# A helical minibinder against a NIPSNAP family protein

The target was a NIPSNAP family protein from Actinoplanes, possibly a single domain of it. Its binding site spanned β-strands, a neighbouring helix and a loop, mixing hydrophobic and charged side chains.

Target sequence: MITCVVHYTIDPAQIPAFERFAHEWMRLVAAHGGIHHGYFLPAEGASDRAEALFSFDSLAAYEQYRTRFGVDPEFIAADRIRDESGCVLRYERTFMRPLLPPAA

Starting binder, 84 residues: SSAALKRRMRRIVRRLRAVFESGEDDEEARMLLIQLLDMFDQVGSVSSLSEDDLDFLRRVAEKYGPIYAGNPYFRRLMAAVEAA

Structure prediction before any mutation:
């Protein structure tokens, strides 16, 4: 299992659009073989940082999932939220080995 | 900033080269390639990369092209490399 961490720099004025973007991506990950652990938005501290964490069974499973980006209409529509609102200024993806609690 | 993203892109290329040329950790090389695709999506050009780096990326494309042929981010990066 591998966890993908996306480190976002967001526009604080566009947080409602970022939330819509995040809801679509949580749904898409779950629908396509991943487990989404959630988006984490500013509460205290930097007002322009957000994190997203999700896992796939393997790097190969993640790579297969990623072939849909920019191709499938649902993925294009999710990215359009970001592109039209400007809610994401920058992003960076890292890969981590998960150490997660047991499923409830 | 664009300059910061270009520096990160160059650093990812250097790390990818080190792992790729060692031949020892295929999964780390593939993770770094995905990170490179993310940086290119944001930077939009390869003008900050040397000709030696571009030649290296052509070798990466030969090895990983079969896996990434359907990935439009990979195709955009390789189109920019060929145009440079």
């Amino acid at each position: 299992m591998i966890t993908c961490v996306v480190h976002y720099t967001i526009d604080p004025a566009q947080i409602p659009a970022f939330e819509r973007f995040a809801h679509e991506w949580m749904r898409l990950v779950a629908a396509h073989g991943g487990i989404h652990h959630g988006y984490f938005l500013p509460a205290e501290g930097a007002s322009d940082r957000a994190e997203a964490l999700f896992s796939f069974d393997s790097l190969a499973a993640y790579e297969q999932y990623r072939t849909r980006f920019g191709v499938d209409p649902e993925f294009i529509a999710a990215d359009r939220i970001r592109d039209e609102s400007g809610c994401v200024l920058r992003y960076e993806r890292t890969f981590m080995r998960p150490l997660l609690p047991p499923a409830a | 900033s664009s300059a910061a993203l270009k520096r990160r892109m160059r650093r990812i290329v250097r790390r990818l080269r080190a792992v790729f040329e060692s031949g020892e950790d295929d999964e780390e090389a593939r993770m770094l390639l995905i990170q490179l695709l993310d940086m290119f999506d944001q930077v939009g050009s390869v003008s900050s990369l040397s000709e030696d780096d571009l030649d290296f990326l052509r070798r990466v494309a030969e090895k990983y092209g079969p896996i990434y042929a359907g990935n439009p981010y990979f195709r955009r990066l390789m189109a920019a490399v060929e145009a440079a």

All structures and effects on binding described here were computed, not measured. Each variant was compared with the parent sequence, the best design up to that point, which changed only where stated.

## E27M/Q35T/D41M

These substitutions lay in the binder's second helix, where E27 rested against target L59, Q35 hydrogen-bonded to the backbone of target R93, and D41 to target Y91. In this variant, predicted recognition was far poorer. No reliable complex emerged, perhaps because threonine is too short, and methionine too nonpolar, to preserve those bonds.

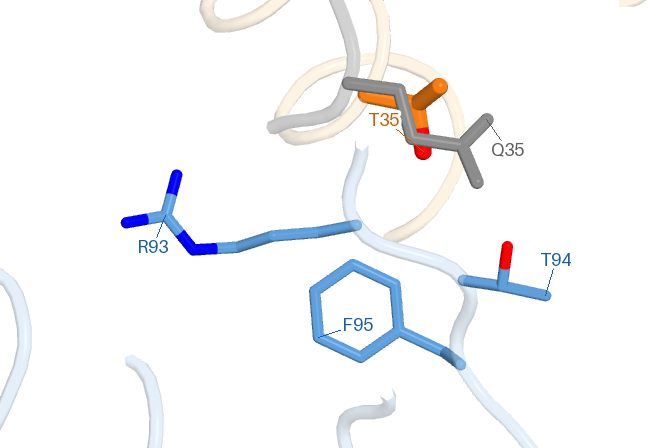
Q35T near target R93, T94 and F95, with the old side chain gray, the new one orange and target residues blue. These views use one predicted model apiece and draw its polar contacts as dashes; the text follows the consensus of the predictions, so the two can differ.

## D38G/M39Q/P72H

Binder D38 formed salt bridges with target R66 and R93, M39 grazed target Y91 and E92, and P72, in the fourth helix, met target G70 and V71. The combination was predicted to weaken the interaction greatly. Its placement was uncertain; glycine cannot form salt bridges and may also have loosened the helix.

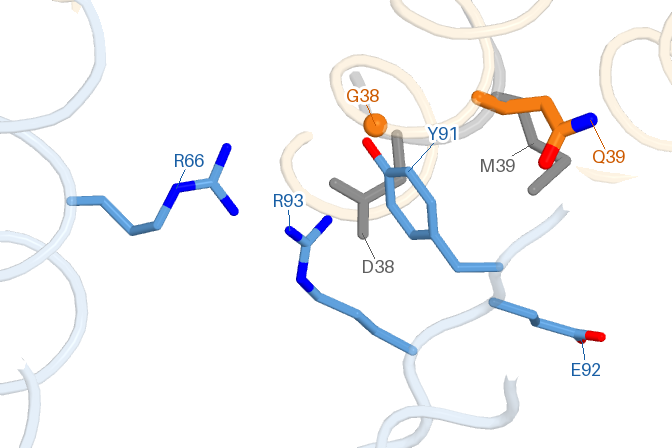
D38G/M39Q beside target R66, Y91, E92 and R93.

## Q35V/D38W/D41Y

Here binder Q35, D38 and D41 lost the side chains that bonded to target R93, R66 and Y91. Scoring suggested much poorer binding. No dependable pose was found, plausibly because bulky, uncharged rings suited the arginine-rich patch badly.

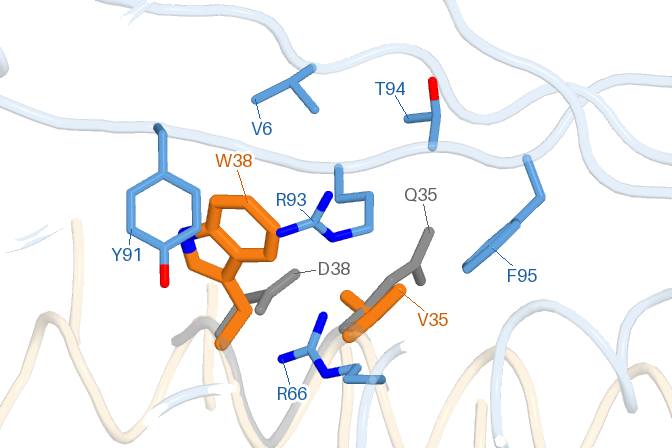
Q35V/D38W overlaid near target R66, Y91, R93 and F95.

## Y73F

Binder Y73, in the fourth helix, lay against target F69. In the Y73F variant, predicted recognition was better, and it became the parent sequence. The ring kept its partner, suggesting that the hydroxyl was unnecessary in this aromatic contact. In the binder's third helix, I67 gained contacts with target E63 and T67, while Y68 moved from target E63 to R66.

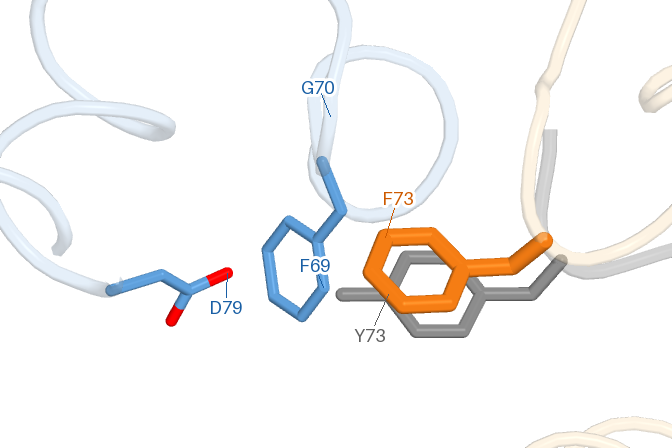
Y73F with target F69, G70 and D79.

## E27Q

Binder E27 leaned on target L59. Replacing its acid with an amide was predicted to weaken the interaction sharply. Q27 still touched L59, while binder I67 and Y68 reverted to their starting contacts. The negative charge may have mattered, but the contacts did not explain so large a loss.

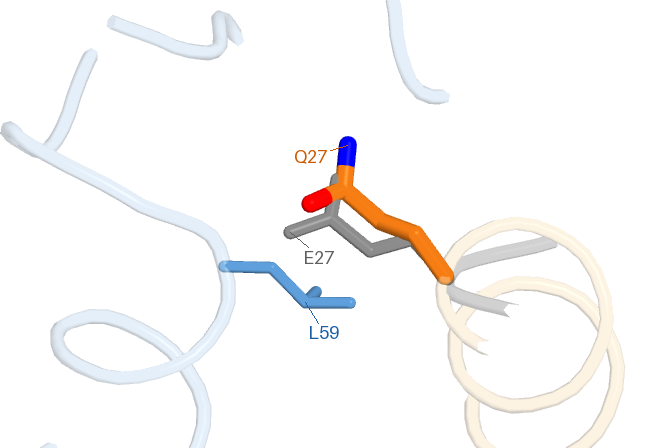
E27Q beside target L59.

## D38S/I67L/F73S

Binder D38 paired with target R66 and R93, I67 touched target E63 and T67, and F73 met target F69. Scoring this trio suggested far weaker binding. The binder had no well-defined placement, probably because serines could replace neither the charge nor the aromatic surface.

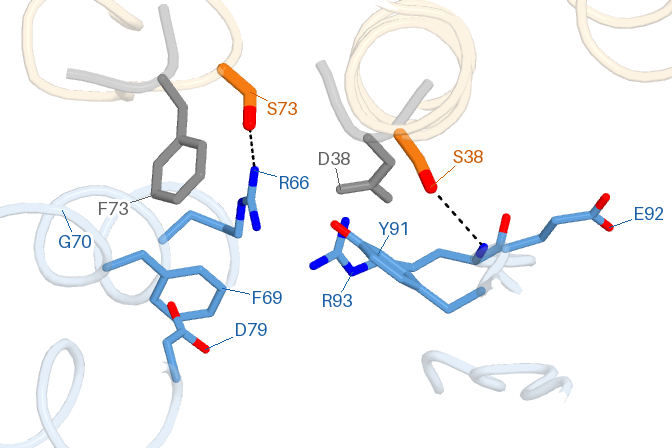
D38S/F73S with target R66, F69, Y91 and R93.

## R30S/M31T/I34Q

In the binder's second helix, R30 formed a salt bridge with target E63, M31 nestled against target I2, L59 and F95, and I34 against target Y62 and F95. Modelled recognition of the target was much poorer. No convincing complex formed; polar replacements presumably left the hydrophobic patch poorly covered, besides removing the salt bridge.

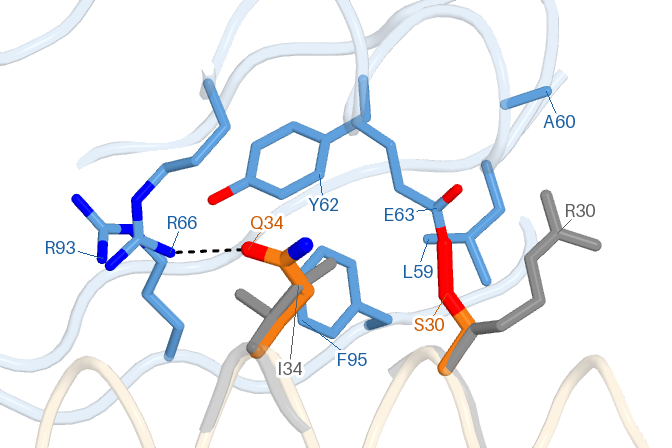
R30S/I34Q near target L59, Y62, E63 and F95.

## L5F/I34A/M39A

Binder L5, in the first helix, brushed target R90; I34 contacted target Y62 and F95, and M39 skimmed target Y91 and E92. These substitutions were predicted to weaken the interaction severely. The pose was unresolved. Alanine at 34 may have left a cavity, although its effect was not isolated.

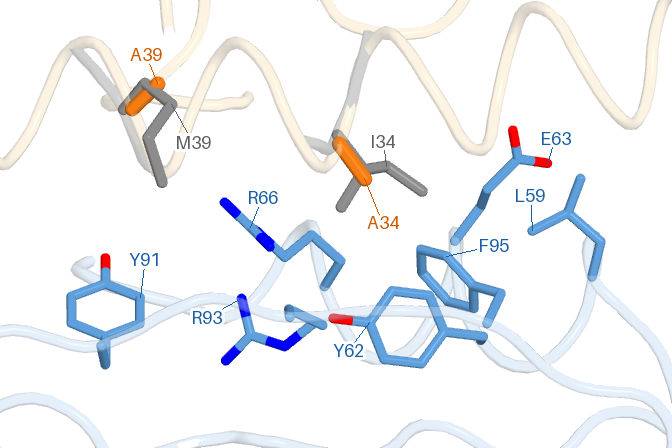
I34A/M39A overlaid near target Y62, Y91 and F95.

## I34Y/Y68K/N71Y

Binder I34 sat against target Y62 and F95, Y68 against target R66 and T67, and loop residue N71 hydrogen-bonded to the backbone of target T67 and F69. Scoring pointed to much poorer binding. Both new tyrosines touched target R66 and hydrogen-bonded to E63, but K68 found no stable partner. The new bonds apparently could not offset the lost ring at 68 and the altered loop contacts.

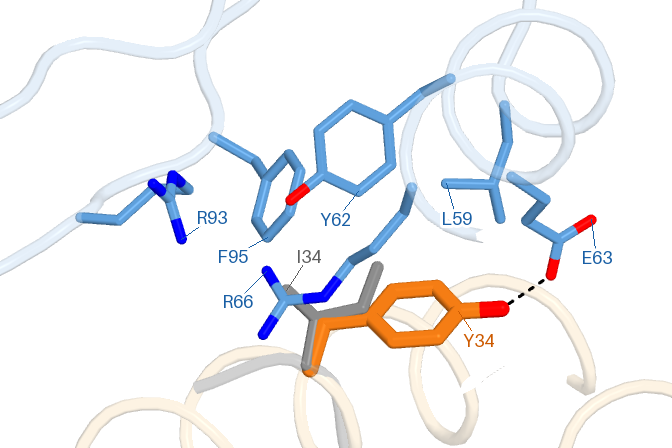
I34Y among target Y62, E63, R66 and F95.

## L5Q/R30M/P72H

Binder L5 lightly touched target R90, R30 met target L59 and E63, and P72 lay on target G70 and V71. In this variant, computed recognition was far poorer. Q5 remained marginal, H72 kept only target G70, and M30 retained target L59 without the salt bridge to E63, a plausible contributor to the loss.

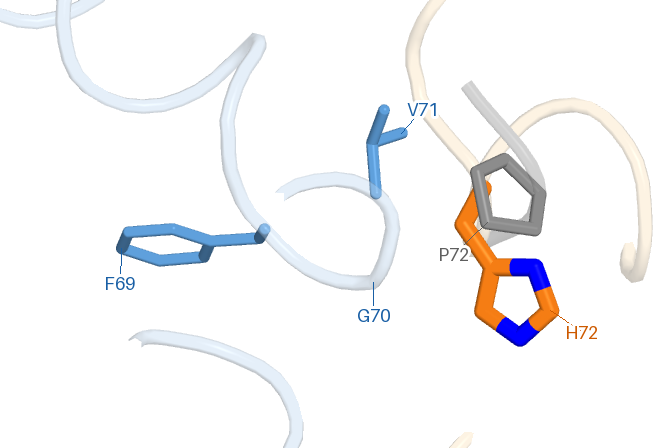
P72H beside target F69, G70 and V71.

## D41E

Binder D41 hydrogen-bonded to target Y91. Lengthening it by one methylene was predicted to weaken the interaction greatly. E41 merely grazed Y91, and the third-helix contacts shifted. Since the charge was unchanged, side-chain reach probably mattered.

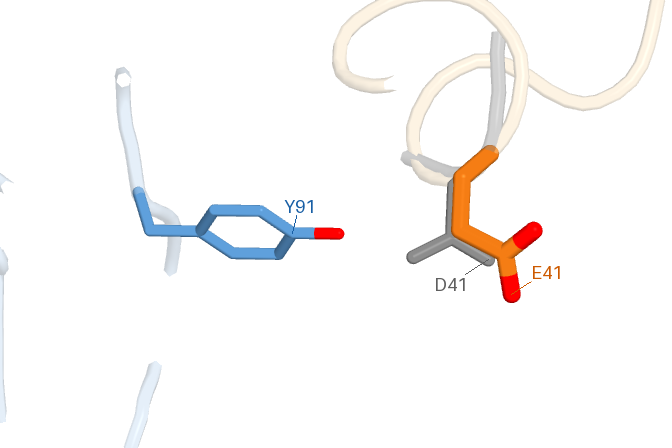
D41E beside target Y91.

## Q35L/D41S/F73L

Binder Q35 bonded to the backbone of target R93, D41 to target Y91, and F73 rested on target F69. Scoring suggested substantially poorer binding. Short S41 preserved its hydrogen bond, but L35 offered only packing against target R93 and F95, and L73 left target F69 to brush R66. Losing the backbone bond or the aromatic pairing could have been responsible.

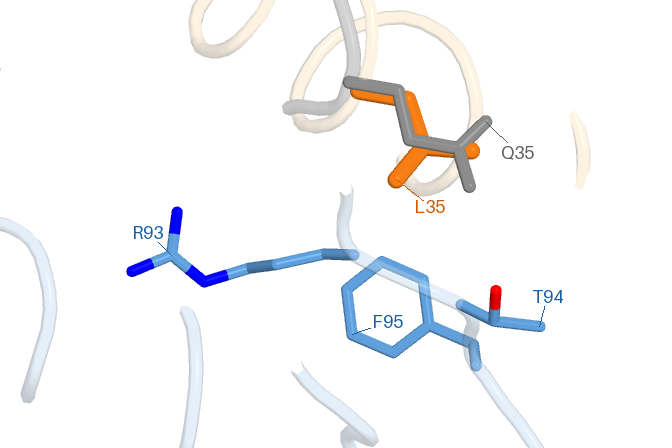
Q35L near target R93, T94 and F95.

## I34L/G70K/P72A

Binder I34 contacted target Y62 and F95, loop residue G70 skimmed target V71, and P72 lay against target G70 and V71. In this variant, predicted recognition improved, and all three substitutions joined Y73F in the parent sequence.

L34 added target R66 to its partners, K70 reached target T67, and A72 only brushed the target's loop. Binder Y68 also regained its hydrogen bond to target E63. Leucine may have fitted the hydrophobic patch better while lysine added surface, but no substitution could be credited alone.

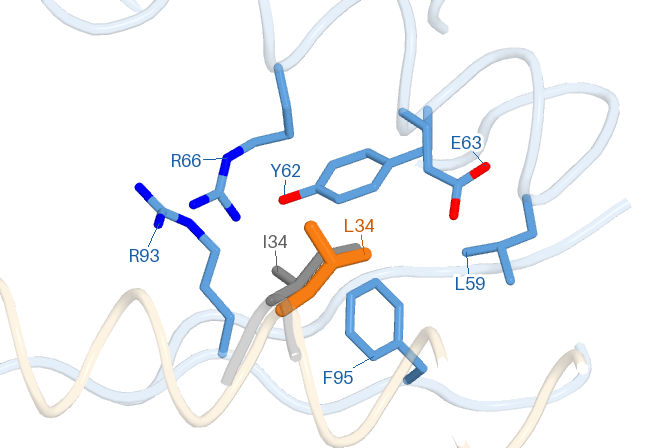
I34L among target Y62, R66 and F95.

## I67L

Binder I67 now made only glancing contact with target E63. I67L was predicted to leave the interaction essentially unchanged and was not carried forward. Leucine touched E63 just as lightly, suggesting a peripheral position that tolerated either isomer.

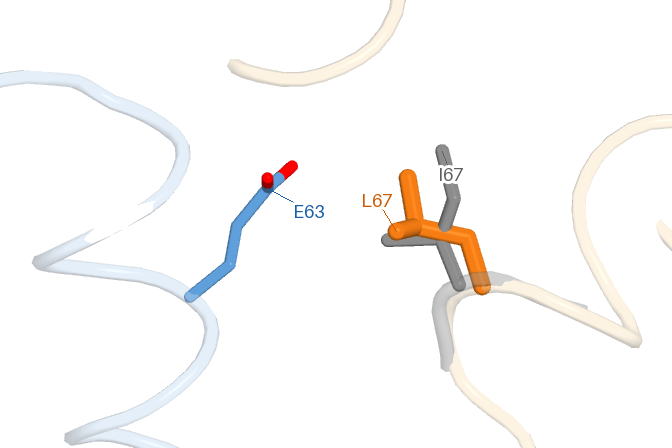
I67L beside target E63.

## L5E/R8L/Y68K

In the binder's first helix, L5 packed against target R90 and R8 formed a salt bridge with target E92; farther along, Y68 hydrogen-bonded to target E63. Scoring indicated far poorer binding. No trustworthy pose remained, so potential new charge pairs with R90 and E63 apparently did not compensate for the contacts removed.

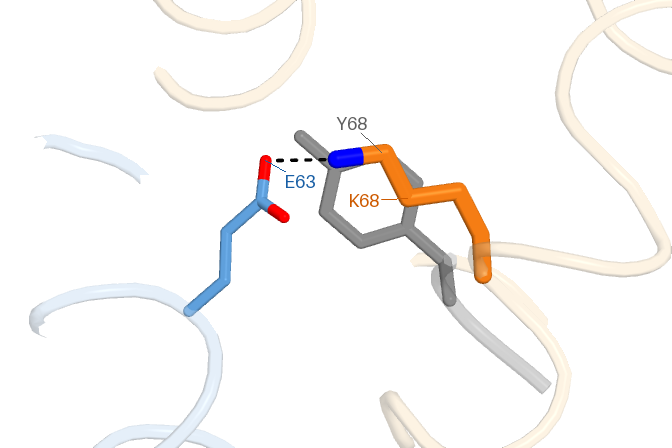
Y68K near target E63.

## L5D/R8N/L34M

Binder L5 and R8 engaged target R90 and E92, while L34 covered target Y62, R66 and F95. Predicted recognition of the target was much poorer. The binder adopted a different pose, with M34 against target D83 and neither D5 nor N8 in lasting contact. Losing the first helix's hold may have allowed the shift.

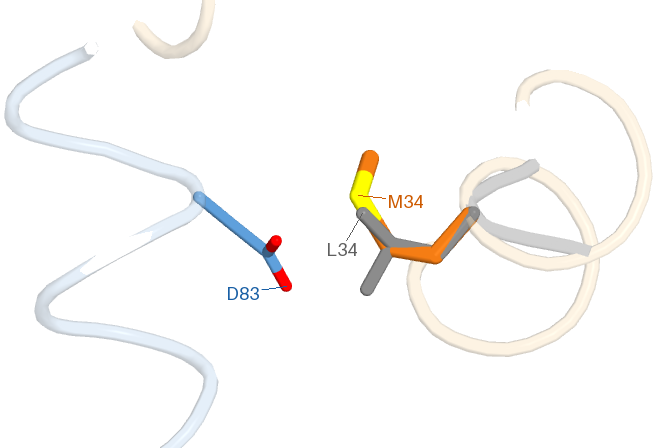
L34M overlaid near target D83.

## What the target wants from a binder

The best design carried I34L/G70K/P72A/Y73F. Its predicted binding was far better than that of the starting binder, and its interface was modelled with confidence.

Final sequence: SSAALKRRMRRIVRRLRAVFESGEDDEEARMLLLQLLDMFDQVGSVSSLSEDDLDFLRRVAEKYGPIYAKNAFFRRLMAAVEAA

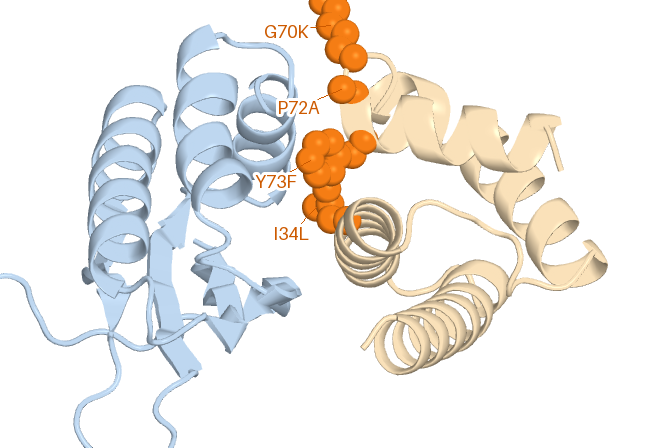
The final complex, with the target pale blue, the binder pale orange and side chains differing from the start as orange spheres.

The predictions favored an interface carried by the binder's second helix. Hydrophobic M31 and L34 covered target I2, L59, Y62 and F95. Around them, binder R30 paired with target E63, D38 with target R66 and R93, and D41 with target Y91, while binder Q35 and Q42 hydrogen-bonded to the target's strand backbone. On the flanks, the predictions favored binder L5 and R8 against target R90 and E92, Y68 against target E63, and phenylalanine at 73 against target F69. Binder K70 and A72 were supported only together with L34.

Single substitutions argued against neutralizing binder E27 to glutamine or lengthening D41 to glutamate. Less directly, combined substitutions argued against removing the salt bridges, putting small or polar residues on the hydrophobic patch, or giving up the aromatic rings at binder positions 68 and 73.